Q: The target is a four helix bundle protein from Gemmataceae: MVKPAGTGGGAPLPDRPFTSRCRSIAVDSRIWDLCRQDRRYAYEAYEFVCAAVSFTQQKLERHRDQSRERHISGKELLEGLVDFAVEQFGLLASLVLRRWGVHSTDDVGCIVYQLIDLGILSRSERDRPEDFHAVFDLHQRLQEQIAVLWRTTDFSRRGEKV

The starting nanobody, numbered sequentially along the chain, is: QVQLVESGGGVVQAGGSLRLSCAASGSTFSIKAAAWYRQAPGNVRRLVAAISKSGRFTNYEDSVRGRFTISRDNAENTVSLQMNSLKPEDTAIYYCNVKFRYSENGGIYESWGQGTQVTVSS

The two are predicted to dock like this:
Amino acid sequence: MVKPAGTGGGAPLPDRPFTSRCRSIAVDSRIWDLCRQDRRYAYEAYEFVCAAVSFTQQKLERHRDQSRERHISGKELLEGLVDFAVEQFGLLASLVLRRWGVHSTDDVGCIVYQLIDLGILSRSERDRPEDFHAVFDLHQRLQEQIAVLWRTTDFSRRGEKV
Amino acid sequence: QVQLVESGGGVVQAGGSLRLSCAASGSTFSIKAAAWYRQAPGNVRRLVAAISKSGRFTNYEDSVRGRFTISRDNAENTVSLQMNSLKPEDTAIYYCNVKFRYSENGGIYESWGQGTQVTVSS
């Protein structure tokens, strides 16, 4: 279960990191420095995972609770990341993630825990790195989601859409 | 249906710059992801640059990273590729590609431009 670092509830705090920082972060020096030391993942991958956390929380709370301190689980994040990637890139989602170095759910977990170590995301005591280990075949799942949502010209030309 | 009109191609000296533009028009639609591809003679069409639905995330082929910039203008339904420090190996036909929806609950479709020639002479 993962959420951005910071405190919940009460009066606005200058450093409430989740909604403000993730949405408006231009270039984070901590992430930039990490990318120089760990070249497995592009800077964009870290930004994308952070945005996927926000997307997943917003999606899960759309019809449920006005309280904002709900942690999302690793599985919820992984499902939300797949949805977010297809929403943002469609057919290109798999290629874009691969070019960023994200090949598996384990890679997503690595990025999440690196962001936690930097203080950008927070964890509950129940969150464990194993929550991301081999949860599903990431790129197969992306292709399956794309196949469900993506309409080809051939499908559209069967006359059902127009 | 969504139609794409590409412009900005041409002949330029090595080290020069060009700006490609792709304007989308048609019935009511919303553009999702967009991309520029290129196809050099004798080669397959390859992804050069991609930009996310929000415009926040981009992806570039390694050979163009730092030289090319993809951007979009949702108010004008345009996608652009600024190409700087052009090299002879950038010579290709460039194709605009957009993913779009006619409605939020409908499927995602794609459309391709006709292609615009970019020739970089040494």

A: All structures and binding effects here are computed predictions, and none is a measurement.

Q: In round 1, binder K32 in CDR1 grazes target E87, and I108 in CDR3 packs against target W150. What does K32L+I108S do to affinity?

A: It raises predicted affinity, giving the best design so far. L32 has no steady contact and S108 only brushes target L149 and W150, so the contacts don't explain the gain.

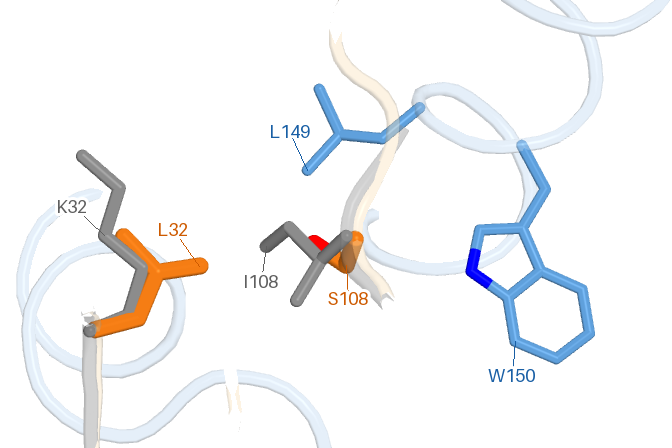
K32L+I108S near target L149 and W150, with old side chains gray, new ones orange and target residues blue. The close-ups each come from a single predicted structure, whose polar contacts are dashed; a bond that most other predictions lack is treated as absent in the text.

Q: Binder R56 in CDR2 rests against target R23, while E104 and G107 in CDR3 make no lasting contact. Characterise the effect of R56S+E104S+G107P.

A: Very unfavourable: predicted binding suffers badly, and no reliable pose emerges. Losing the arginine's reach may matter, but the three changes can't be separated here.

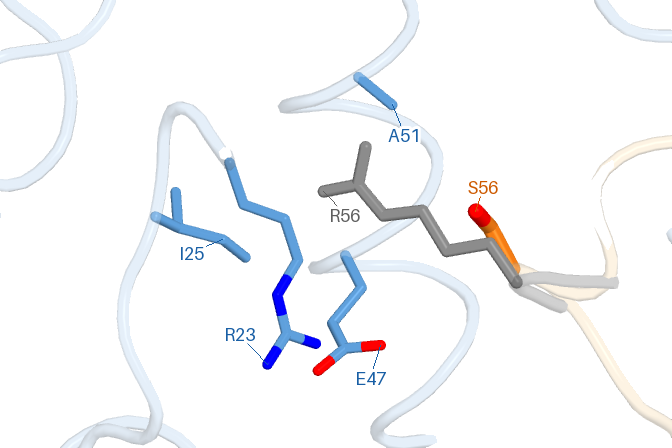
R56S, overlaid on the earlier pose, near target R23 and E47.

Q: In CDR2, binder S52 hydrogen-bonds to target Q88 and nestles against F89, while T58 grazes target E44 and W100. S108 brushes target L149 and W150. Is S52R+T58S+S108D beneficial, detrimental or neutral?

A: Strongly detrimental in the prediction, with no convincing pose. Arginine probably overfills the serine's snug site, though the other changes may contribute.

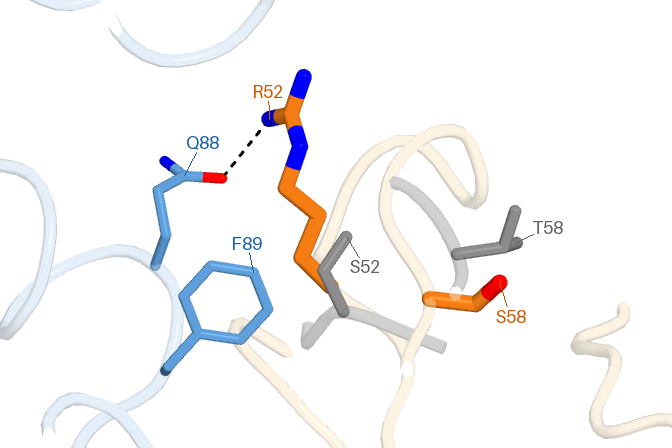
S52R+T58S beside target Q88 and F89.

Q: Binder S52 and S54 both hydrogen-bond to target Q88, and G107 is free. How does S52G+S54A+G107N change binding?

A: It sharply erodes predicted binding. The pose moves, G52 only skims target Q88 and F89, and A54 and N107 hold nothing. Removing both hydroxyls likely loosens the anchor on Q88.

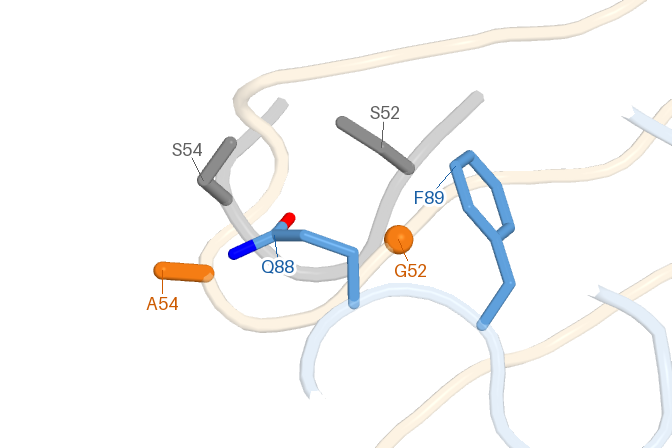
S52G+S54A beside target Q88 and F89.

Q: Binder K53 in CDR2 forms a salt bridge with target E87 and a backbone-to-backbone hydrogen bond with Q88. G107 remains free. Does K53R+G107P weaken or strengthen the grip?

A: Neither, the modelled grip is essentially unchanged. Arginine, also long and positive, keeps both interactions, and P107 makes no steady contact. The changes are not kept.

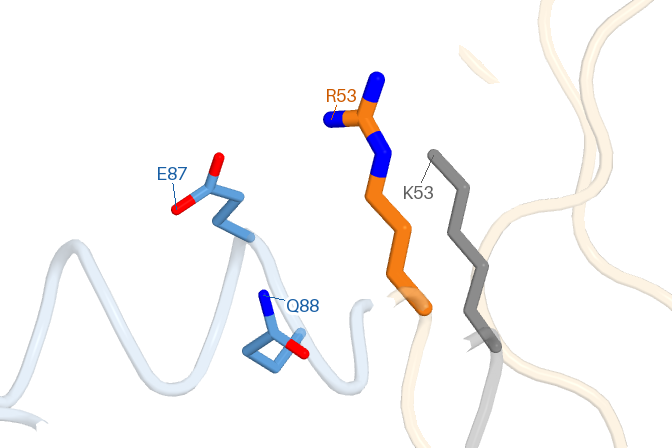
K53R beside target E87 and Q88.

Q: Binder A35 in CDR1 grazes target L92, and G106 in CDR3 is free. N59 in CDR2 packs against target V96 and R99, hydrogen-bonding to the latter. What is the impact of A35S+N59G+G106R?

A: Predicted binding strength decreases. S35 still grazes L92, R106 finds no partner, and G59 loses the hydrogen bond. Binder L47, K53 and K99 also lose contacts, including the salt bridge, so the damage may be distributed.

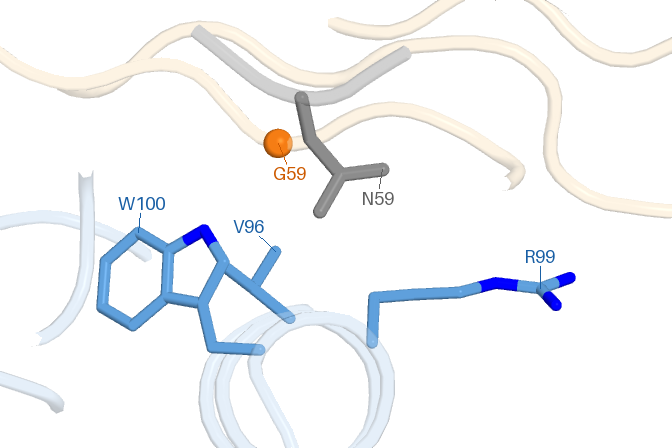
N59G near target V96, R99 and W100.

Q: Binder K53 pairs with target E87 and Q88. In CDR3, K99 lies against target L91 and L92, and R101 has no steady partner. What does K53R+K99N+R101P do to affinity?

A: It raises predicted affinity, and this becomes the best design so far. The pose shifts: R53 keeps Q88 without the salt bridge, N99 keeps L91, and P101 stays free. Binder L32, A35 and Y109 now pack against target F89, L92 and W150, respectively. Removing two charges from CDR3 may help it settle against this hydrophobic surface.

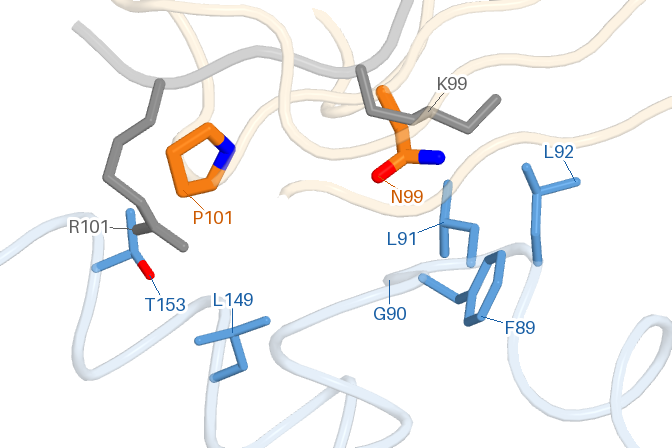
K99N+R101P near target F89, L91 and L92.

Q: Binder L32 now touches target F89, R53 holds Q88, and N99 touches L91. Characterise the effect of L32Y+R53K+N99K.

A: Unfavourable: predicted binding suffers. Y32 trades F89 for a hydrogen bond to target E87's backbone, K53 keeps Q88, and binder F57 loses target E47. K99 regains L92, but returning a charge beside two leucines may be costly.

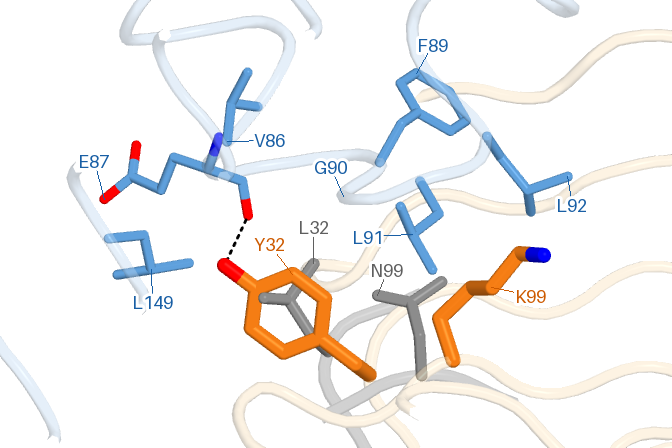
L32Y+N99K near target E87, F89, L91 and L92.

Q: Binder L32 rests on target F89, and E110 in CDR3 on target L91. Is L32E+E110I beneficial, detrimental or neutral?

A: Detrimental, as modelled. The pose moves and E32 loses contact, although I110 keeps L91 and binder N59 gains a hydrogen bond to target V96's backbone. Glutamate probably suits the neighbourhood of F89 and acidic E87 poorly.

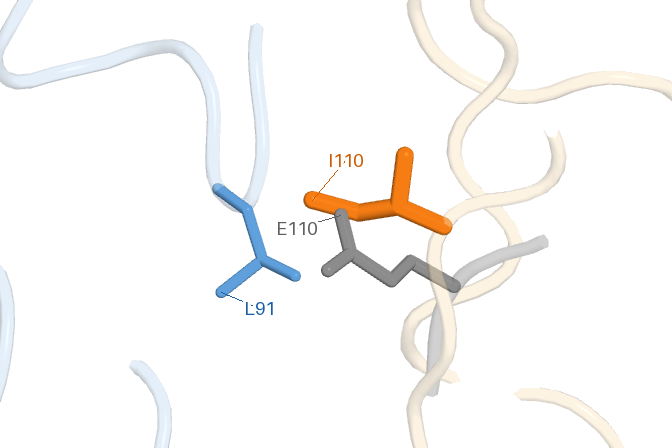
E110I beside target L91.

Q: Binder F29 in CDR1 has no steady contact, and R56 now only skims target C22, R23 and A51. How does F29P+R56K change binding?

A: It leaves predicted binding about as is, and isn't carried forward. Neither new residue holds the target, consistent with both positions being peripheral.

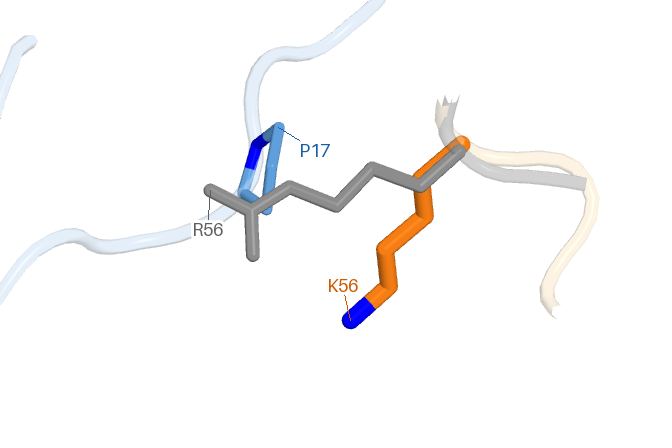
R56K near target P17, with the old binder overlaid on the new pose.

Q: Binder S52 sits against target Q88 and F89, and S103 in CDR3 is free. Does S52R+S103D weaken or strengthen the grip?

A: It greatly weakens the predicted grip, leaving no trustworthy pose. Both variants carrying S52R behave this way, suggesting too little room for arginine, though each also adds an aspartate to CDR3.

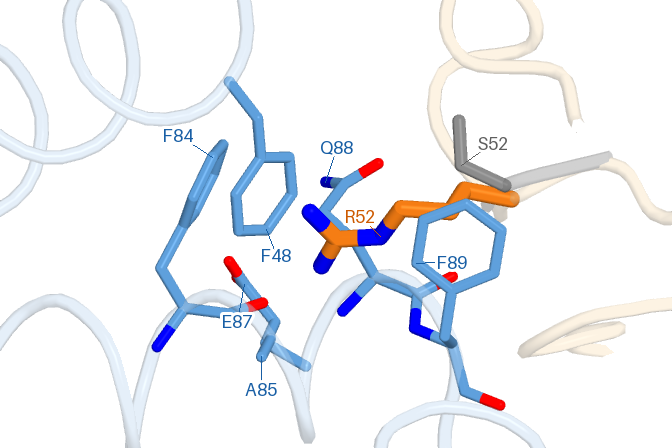
S52R, overlaid on the earlier pose, near target F84, Q88 and F89.

Q: Binder F29 is free, A35 packs against target L92, and E110 against L91. What is the impact of F29Q+A35W+E110L?

A: Predicted binding strength decreases steeply. Q29 stays free, and W35 and L110 keep the leucine contacts, but the pose shifts, parting binder L32 from target F89 and binder Y109 from target W150. Bulky tryptophan may wedge the surfaces apart, though it isn't tested alone.

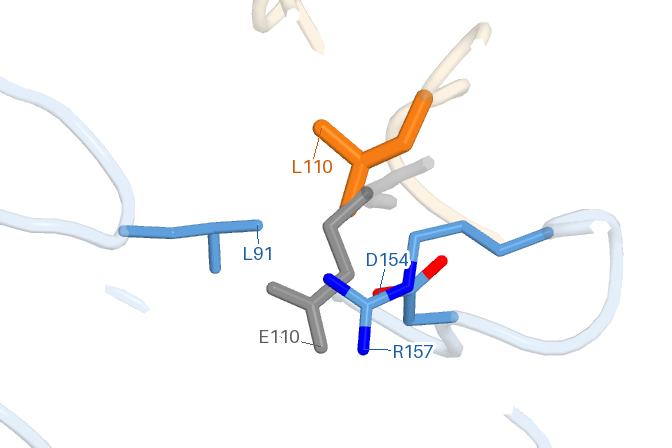
E110L near target L91, D154 and R157.

Q: Binder S54 hydrogen-bonds to target Q88, and Y109 in CDR3 leans on target W150. What does S54Y+Y109R do to affinity?

A: It leaves predicted affinity about unchanged, so neither is kept. Y54 loses the hydrogen bonds, while R109 packs against target L91 and W150 and bonds to I146's backbone. Gains may offset losses, or S54 may simply matter less than S52.

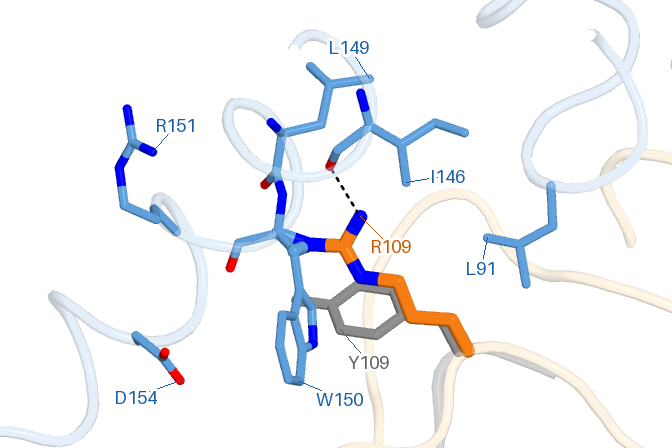
Y109R near target L91, I146 and W150.

Q: Binder R53 shares a backbone hydrogen bond with target Q88, and S103 is free. Characterise the effect of R53P+S103G.

A: Unfavourable: modelled binding suffers. G103 stays free, and P53 still touches Q88 but loses the bond, plausibly because proline has no backbone NH. The pose shifts, binder S52 loses its own bond to Q88, and binder L32 and A35 lose their packing.

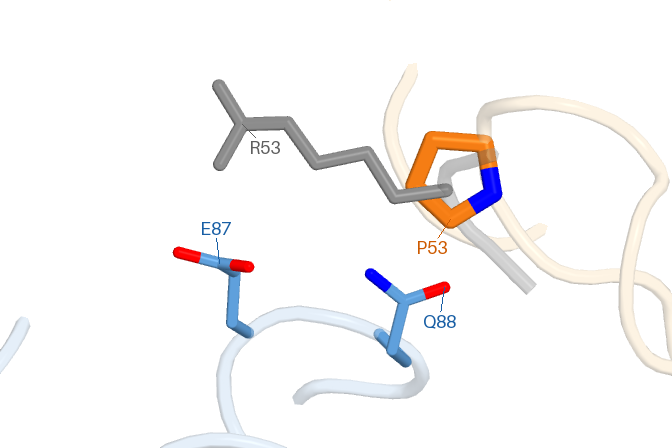
R53P beside target E87 and Q88.

Q: Binder I51 in CDR2 grazes target F89, N59 holds target V96 and R99, and P101 is free. Is I51L+N59G+P101G beneficial, detrimental or neutral?

A: Roughly neutral in the prediction, and not kept. L51 still grazes F89 and G101 stays free. Binder positions 59 and 60 lose their bonds to target R99, but binder F57 and N99 gain packing on target Q88 and G90, perhaps compensating. So N59G need not explain the earlier decline.

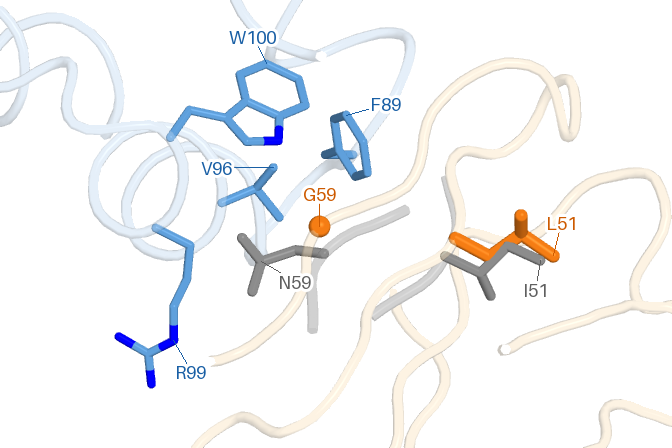
N59G+I51L near target F89, V96, R99 and W100.

Q: Binder R56 skims target C22, R23 and A51, and N99 touches target L91. How does R56G+N99L change binding?

A: It erodes predicted binding. G56 holds nothing, and although L99 touches target G90, L91 and L92, the pose moves and binder L32 leaves target F89. Leucine may crowd the site, or glycine may loosen CDR2.

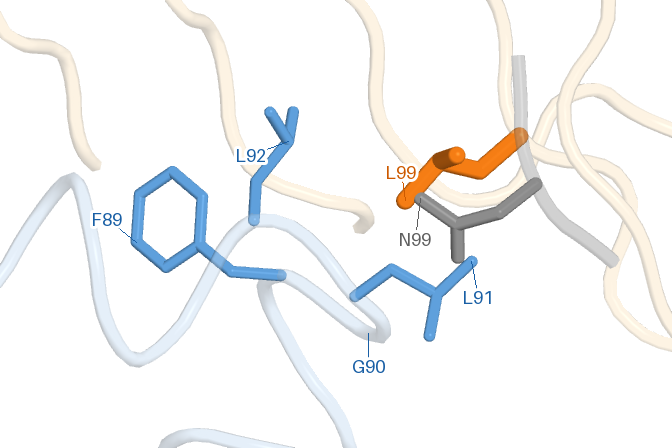
N99L near target G90, L91 and L92.

Q: Which design is best overall?

A: The one from round 7, carrying K32L+K53R+K99N+R101P+I108S. It is predicted to bind far better than the start, with a confidently modelled interface: QVQLVESGGGVVQAGGSLRLSCAASGSTFSILAAAWYRQAPGNVRRLVAAISRSGRFTNYEDSVRGRFTISRDNAENTVSLQMNSLKPEDTAIYYCNVNFPYSENGGSYESWGQGTQVTVSS

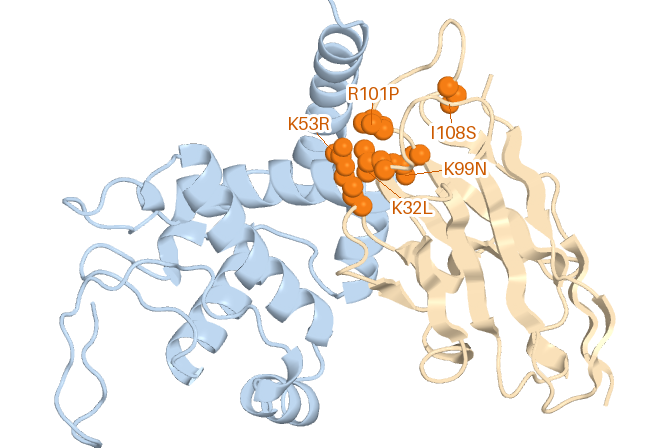
The final complex, with the target pale blue, the binder pale orange and side chains that differ from the start as orange spheres.

Q: What does this target want from a binder?

A: The predictions favor a CDR2 fitted closely to target Q88 and F89, with a small hydrogen-bonding serine at 52 and lysine or arginine at 53, preserving the backbone bond. Binder F57 lays an aromatic ring against target F48, F84, F89 and W100. In the framework, L47 and Y60 hold target R99, and R65 pairs with target E44. These four are never varied, so their importance is inferred from contacts.

Around target F89, L91 and L92, the predictions favor leucine at binder 32, small alanines at 33 and 35, and a compact, neutral asparagine at 99. A long side chain, tyrosine or arginine, at 109 reaches target W150. Binder 54 and 59 appear more forgiving.

They disfavor arginine or glycine at 52, proline at 53, tryptophan at 35, glutamate or tyrosine at 32, and lysine or leucine at 99. Each comes bundled with other changes, so these cautions are inferences.